Changing a minibinder against a DUF2384 protein

The target was a DUF2384 domain-containing protein from Pseudomonadota.

Target sequence: MASPAQRGTPTGGNTALRETDVGFRAALNIASQWGLTDDQLSVLLGGVGRSTVARWKSQLAHNGAIQAAFGPDTLDRVSYLLGIFKALRILFPDKAQADAWVKKPNTGPGFDGRSALQRMLDGRMDDLRYVRVYLDGWRGW

Starting minibinder sequence: MDKKLLKKAEKYVKSDKSIIVKSEKEFLKLSIEDKALFLAKPFGSEPEIAVEIAEKGTPKQLKKAYRTYLLLVLMSNKKAYKKLKQ

Predicted starting complex, target first:
């Protein structure tokens, strides 16, 4: 049994650790492009803690792997962040414009003068989902 | 892109003004200017996208844009959604 939550899947341990490393590397790249602090990244990943983000960065740099496994909530959050990042790069051909968008104040519904980043930092999964749905509505226009 | 319309949309986004549209059919009948202004509010950080949709959008794309606006309002404010629905 790979984890208490799994029903005997044979791939849980090693697969979960690889997904964690890949997911965290993706989250770090997004955080770098958006100019996020470790505190902000911690919130987006579900409130894991700034010191935990710093520790994972160190583990990745020194050992090539993180000594933890992301749960489904954290993996879903990474998936939303990747989807938002990709949708922005599709919507805005200019890379700098795409990466800057999350910090721009937005008067639209659900932002009400705040940026998408400010809403995402409220920390709920639904905040990430809202930004993804907002961007998907304009994708492919 | 009409730069004068873009400047209007940028100013409109920051104003208290609202264009009221009660149906998809009414939206599709708006002038290009009024379509751009209507769409600029929900996409308030990037009004140039609203102008581009209004100027160059096919009827299918314009319908999608209107329906996207309703979805975003529903997810944000159930009372406002009921008002826009009919």
């Amino acid at each position: 049994m790979a984890s208490p939550a799994q029903r005997g899947t044979p791939t849980g341990g090693n697969t979960a650790l690889r997904e964690t490393d890949v997911g965290f590397r993706a989250a770090l790249n997004i955080a770098s492009q958006w100019g996020l602090t470790d505190d902000q990244l911690s919130v987006l990943l579900g409130g894991v803690g700034r010191s935990t983000v710093a520790r994972w960065k160190s583990q990745l740099a020194h050992n090539g792997a993180i000594q933890a496994a992301f749960g489904p909530d954290t993996l879903d959050r990474v998936s939303y962040l990747l989807g938002i990042f990709k949708a922005l790069r599709i919507l805005f051909p200019d890379k700098a414009q795409a990466d800057a968008w999350v910090k721009k104040p937005n008067t639209g519904p659900g932002f009400d003068g705040r940026s998408a980043l400010q809403r995402m930092l409220d920390g709920r999964m639904d905040d990430l989902r809202y930004v993804r749905v907002y961007l998907d509505g304009w994708r492919g226009w | 892109m009409d730069k004068k319309l873009l400047k209007k949309a940028e100013k409109y986004v920051k104003s208290d003004k609202s264009i009221i549209v009660k149906s998809e059919k009414e939206f599709l009948k708006l002038s290009i200017e009024d379509k751009a202004l209507f769409l600029a509010k929900p996409f308030g950080s990037e009004p140039e996208i609203a102008v581009e949709i209004a100027e160059k959008g096919t009827p299918k794309q314009l319908k999608k844009a209107y329906r996207t606006y309703l979805l975003l309002v529903l997810m944000s404010n159930k009372k406002a959604y009921k008002k826009l629905k009919q």

All structures and binding outcomes here are computed predictions, with no laboratory measurement behind them.

Round 1 made the changes E46Q and E48R in the starting binder, the initial baseline, and predicted affinity fell sharply. Loop residue E46 had lain against the target's F92 and W101 and formed a salt bridge with its K104. Both E46 and E48, in helix 4, had hydrogen-bonded to target Q97. The variant could not be placed reliably. A more positive surface near the target's lysine may have been unfavorable, but neither change was tested alone.

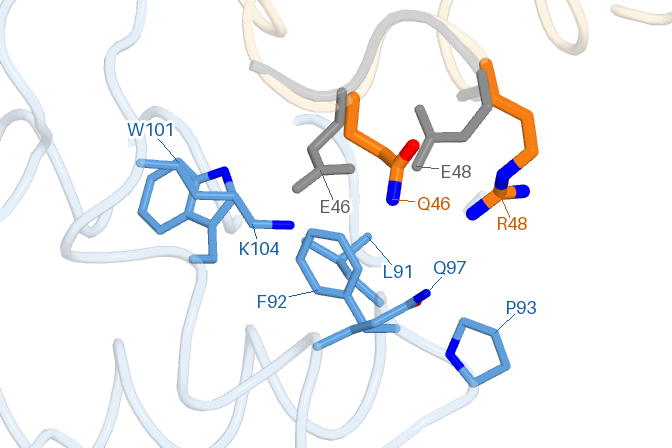
E46Q and E48R near target F92, Q97, W101 and K104, with old side chains gray, new ones orange and target residues blue. Dashes in these pictures mark polar contacts in a single prediction; the text goes by what most predictions agree on, which may be fewer bonds.

Round 2 combined E46P with A65L. Predicted affinity rose greatly, and this became the baseline. Proline kept the contact with target F92 while giving up those with Q97, W101 and K104, so the salt bridge was dispensable here. In helix 5, L65 settled against target W138, which alanine had only grazed. The binder's loop also rearranged its backbone hydrogen bonds, with F43 and G44 replacing P42 as partners of target Y134. A stiffer loop, better burial of the tryptophan, or both could explain the gain.

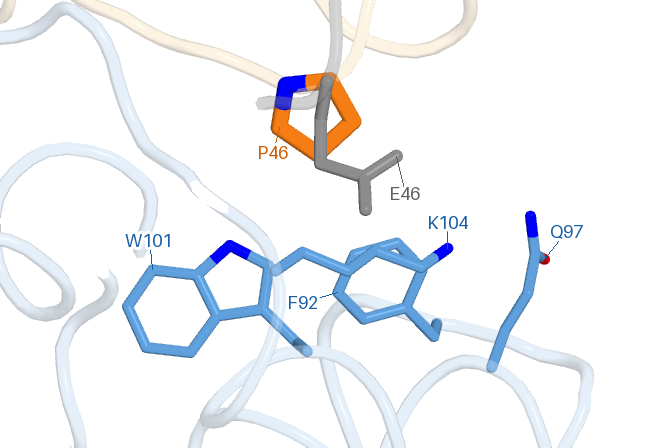
E46P beside target F92, Q97, W101 and K104.

In round 3, V73F brought a large fall in predicted affinity. The helix 5 valine had rested on target P109, but phenylalanine hardly reached it. Elsewhere, binder L39 and I53 lost their packing against target W138. The ring probably fitted poorly and shifted the binder.

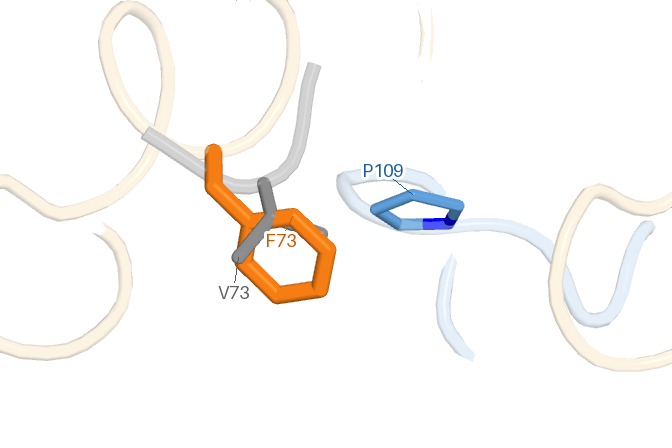
V73F next to target P109.

Round 4 tried I53F, and predicted affinity rose, so the change was kept. This helix 4 isoleucine had touched target W138 and W141, whereas phenylalanine lay against target L91 and W138. A broad, flat, nonpolar side chain plausibly filled this hydrophobic patch better.

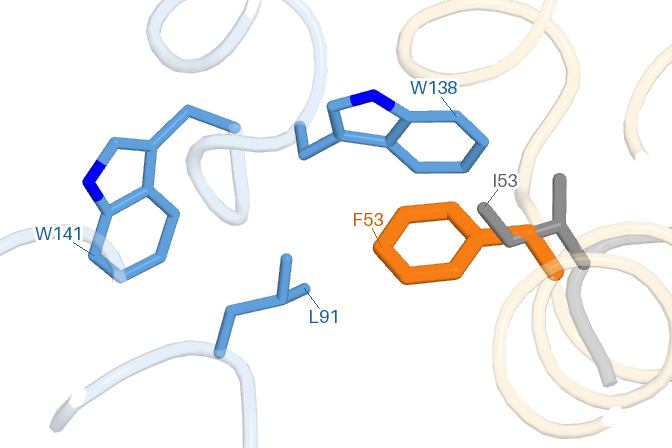
I53F among target L91, W138 and W141.

With L72G in round 5, predicted affinity dropped steeply. From helix 5, leucine had packed against target P109, Y130 and Y134; glycine merely brushed P109 and Y130. Removing the side chain likely left a cavity between these rings, and glycine's flexibility may also have weakened the helix.

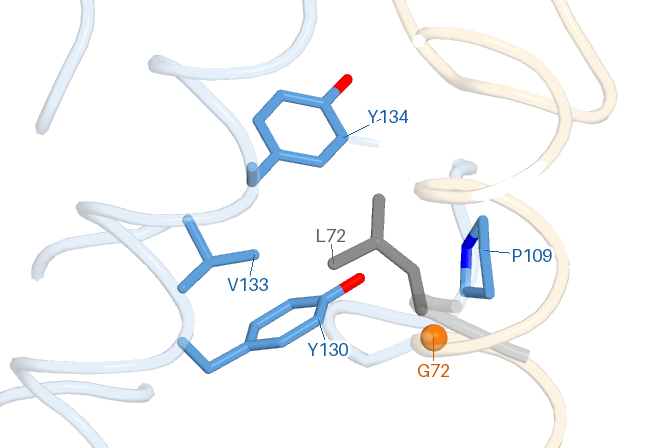
L72G facing target P109, Y130, V133 and Y134.

Round 6 paired A40V with G57A and raised predicted affinity. Both joined E46P, A65L and I53F in the baseline. Binder position 40, in helix 3, only skimmed target T107 before and after. At loop position 57, glycine had made no lasting contact, while alanine reached target W141. That new methyl contact is an appealing explanation, although the two changes were never separated.

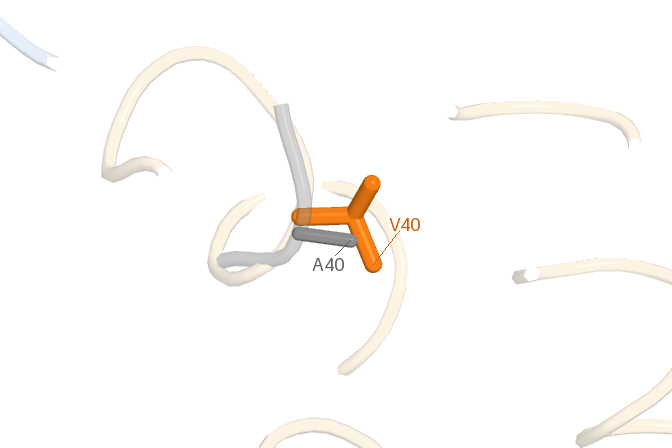
A40V, with no target residue near enough to be drawn.

Round 7 introduced G44W and F53W, and predicted affinity fell far below the new baseline. The backbone of loop residue G44 had hydrogen-bonded to target Y134, and F53 had by now been sitting against target W138 and W141. No dependable bound structure emerged. Either tryptophan could have crowded the interface, and the loop may have needed backbone angles that glycine adopts most easily.

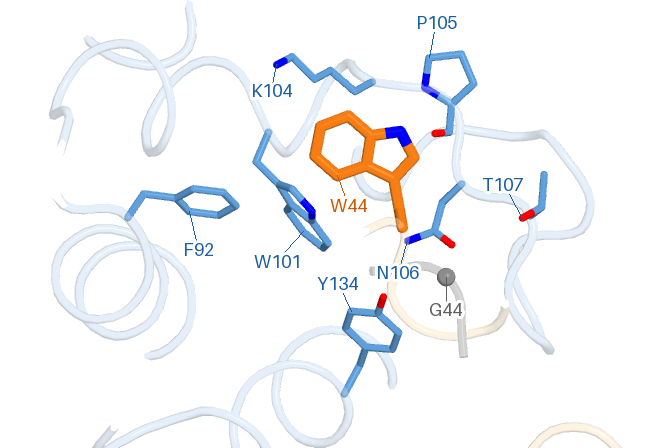
G44W near target F92, W101, N106 and Y134.

F43W and F53L followed in round 8, lowering predicted affinity greatly. Loop residue F43 had nestled against target Y134 and W138, with its backbone bonded to Y134. The variant's position on the target was uncertain. Since binder F43 and F53 both touched target W138, enlarging one and shrinking the other may have spoiled the fit around that ring.

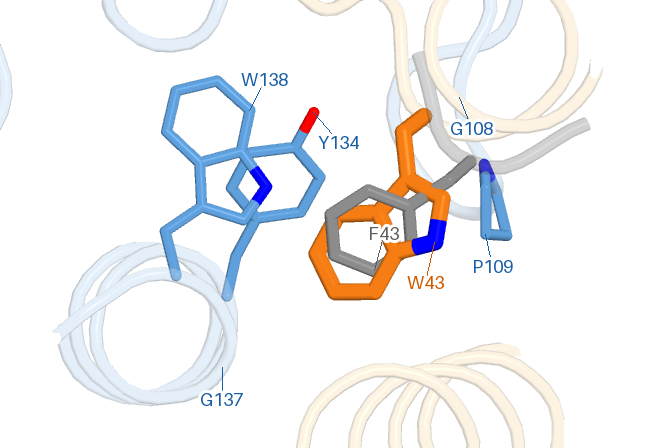
F43W beside target P109, Y134 and W138.

Round 9 tested L39K with S76T, and predicted affinity fell heavily. L39, in helix 3, had lightly touched target W138, while S76, in helix 5, had leaned on target Y130. Without a trustworthy model of the new complex, the cause remained open. Lysine might have disturbed the binder's own packing, or threonine's extra methyl might have lacked room.

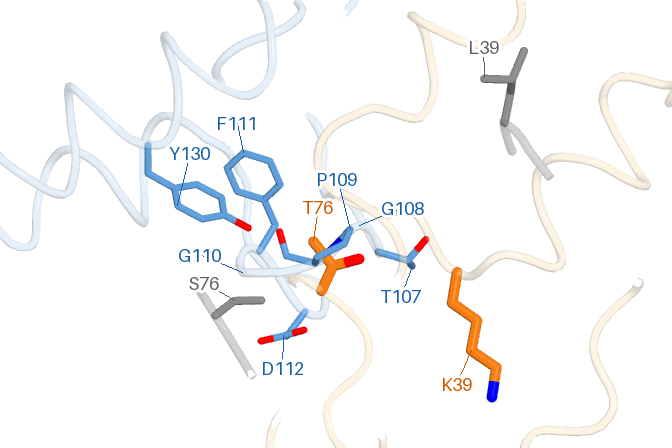
S76T and L39K, with the variant laid onto the earlier design's pose, near target P109, G110 and Y130.

In round 10, L39K came with K64R, and the fall in predicted affinity was again large. K64, in helix 5, had hydrogen-bonded to the backbone of target R139, close to that residue's positive charge, and arginine would preserve this pairing of like charges. This variant also had no reliable placement. The shared L39K was a natural suspect, though it was never tried alone.

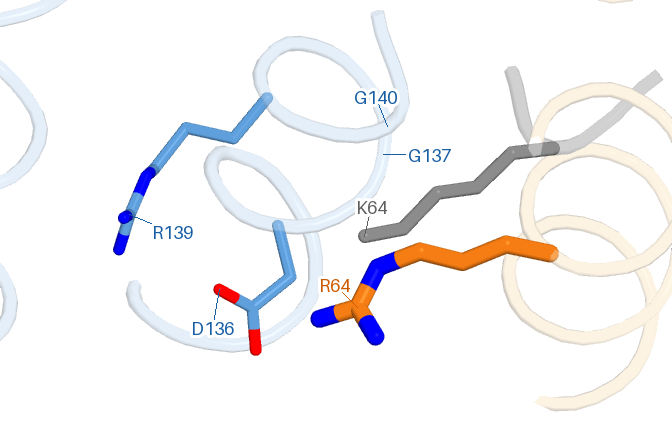
K64R near target D136, G137, R139 and G140.

Round 11 made the reversal F53I, and predicted affinity fell sharply. Isoleucine still touched target W138 and W141, but binder I49 lost contact with target W138, and binder K64 lost its bond to target R139. Together with round 4, this suggested that phenylalanine's shape mattered beyond simply reaching the tryptophans.

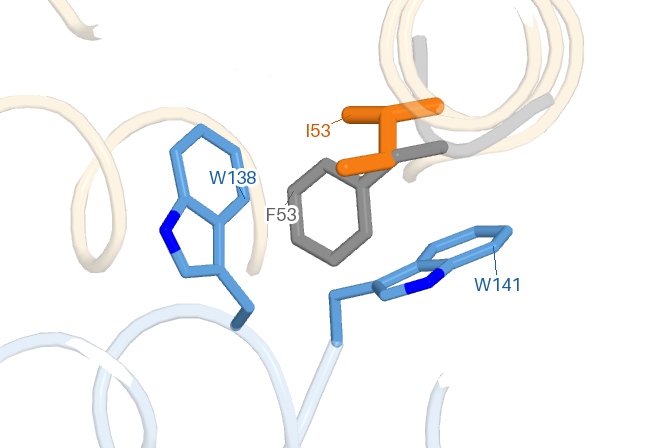
F53I against target W138 and W141.

Round 12 combined F53N and M75D, which left predicted affinity much lower. Asparagine traded packing against the target's tryptophans for a hydrogen bond to the W138 backbone. In helix 5, D75 kept methionine's contact with target Y130 and gained a salt bridge to target R129, but also approached the negative target D126. The new polar contacts apparently could not repay the lost hydrophobic packing and possible repulsion.

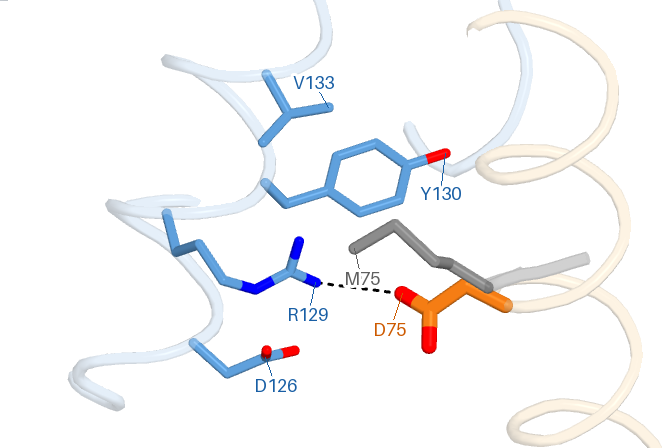
M75D among target D126, R129, Y130 and V133.

When round 13 coupled F53N with K64A, predicted affinity dropped a long way. N53 touched target W141 but no longer W138, and A64 made no stable contact where lysine had bonded to target R139. Binder L65 also came away from target W138. Poorer coverage of that ring and the missing hydrogen bond may both have contributed.

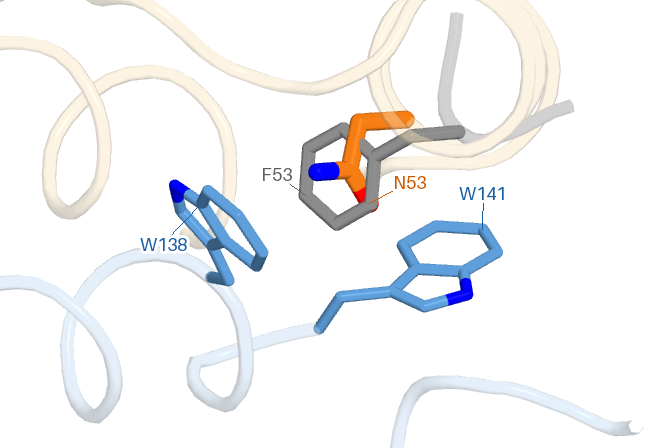
F53N beside target W138 and W141.

The single change in round 14, I49T, lowered predicted affinity. From helix 4, isoleucine had spanned target L91, F92 and W138, and threonine retained only W138. The smaller, more polar side chain seemed unable to bridge this nonpolar surface.

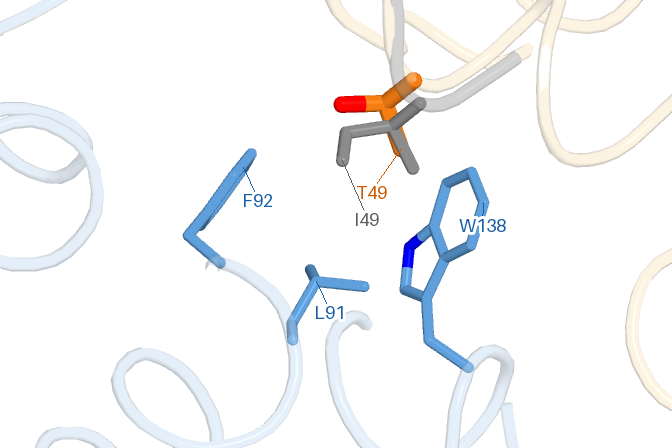
I49T facing target L91, F92 and W138.

Round 15 brought P42R and F53Y, with a steep fall in predicted affinity. At loop position 42, arginine only grazed target T107, G108 and P109, as proline had. Tyrosine kept phenylalanine's packing against target W138 and W141. The contacts did not explain the loss.

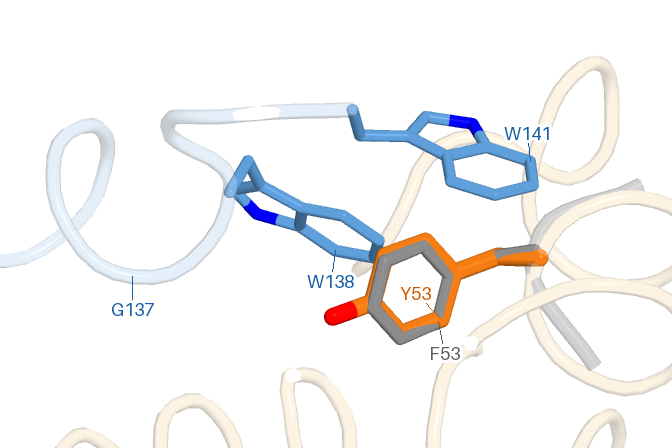
F53Y near target G137, W138 and W141.

In round 16, F53Y was paired with Q61V, and predicted affinity fell. Y53 kept both tryptophan contacts, reached target L91 and hydrogen-bonded to the backbone of target W138. In helix 5, V61 stayed against target W141 but lacked glutamine's bond to the backbone of target G140. That loss, or the cost of taking tyrosine's hydroxyl out of water, may have outweighed the added contacts.

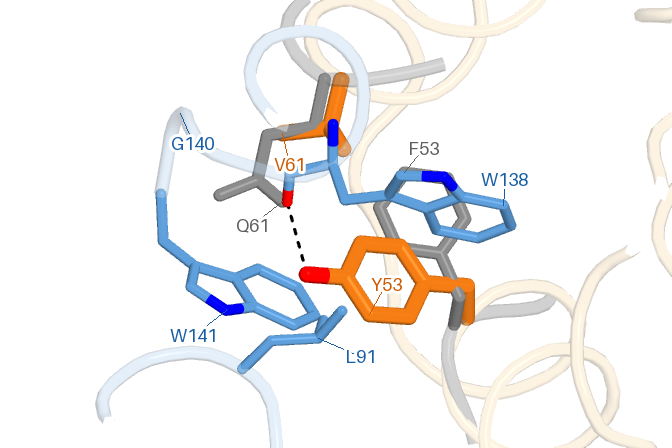
F53Y and Q61V among target L91, W138, G140 and W141.

Round 17 tried M75I. Predicted affinity held roughly steady, and the baseline kept methionine. Both side chains lay against target Y130, suggesting that another nonpolar residue of similar size could serve here. Binder L71 lost its contact with target V133, and binder L72 its backbone bond to target Y130, at no evident net cost.

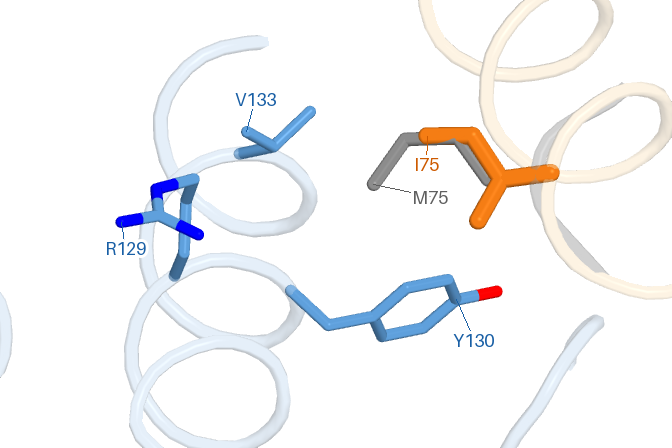
M75I beside target R129, Y130 and V133.

Round 18 made E52K and F53K, and predicted affinity fell greatly. In helix 4, E52 had rested against target W141, whereas K52 found no consistent partner. K53 still lay along target W138 and W141 and bonded to the W138 backbone, but binder K64 lost its bond to target R139. A flexible, charged chain was probably a poor substitute for a ring in this hydrophobic patch, although E52K may have shared the blame.

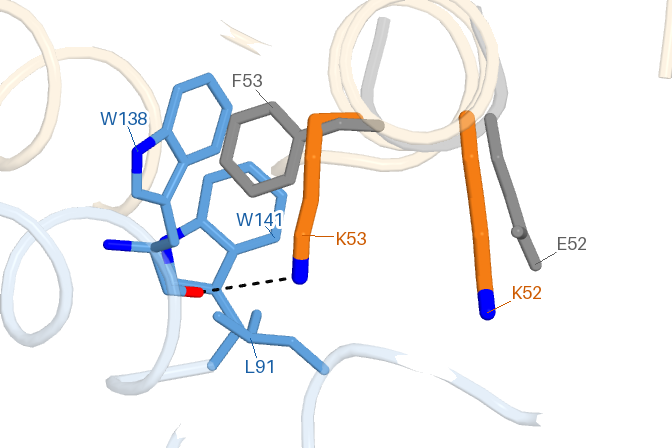
F53K and E52K near target L91, W138 and W141.

The best design overall was the baseline from round 6, carrying A40V, E46P, I53F, G57A and A65L. Its predicted affinity was far above that of the start, and its interface was modelled with confidence.

Final sequence: MDKKLLKKAEKYVKSDKSIIVKSEKEFLKLSIEDKALFLVKPFGSPPEIAVEFAEKATPKQLKKLYRTYLLLVLMSNKKAYKKLKQ

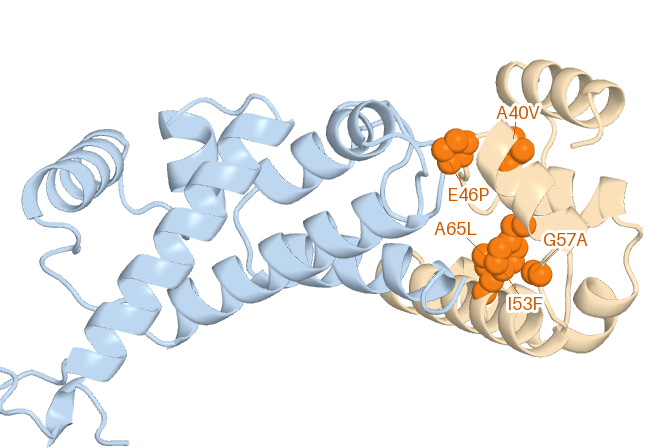
The whole final complex, with the target pale blue, the binder pale orange and side chains that differ from the start as orange spheres.

Taken together, the predictions favored a binder that covered the target's W138 and W141, and the neighboring L91 and F92, with closely fitting nonpolar side chains. The clearest evidence supported phenylalanine at binder position 53 and isoleucine at 49. Binder P46, L65 and A57 added to this surface, though each arrived in a paired change. On the target's P109, Y130, V133 and Y134 patch, the predictions favored leucine at binder position 72 and a compact valine at 73, with either methionine or isoleucine at 75. The best model also retained hydrogen bonds from the binder's F43 and G44 backbone to target Y134, and from binder Q61 and K64 to the backbone of the target's tail.

The predictions argued against stripping the side chain from binder position 72, putting a bulky ring at 73, or making 49 smaller and polar. Less directly, since these changes came in pairs, they discouraged tryptophan at 43, 44 or 53, polar or charged residues at 53, lysine at 39 and aspartate at 75. New hydrogen bonds or a salt bridge did not rescue predicted affinity where the hydrophobic fit had been given up.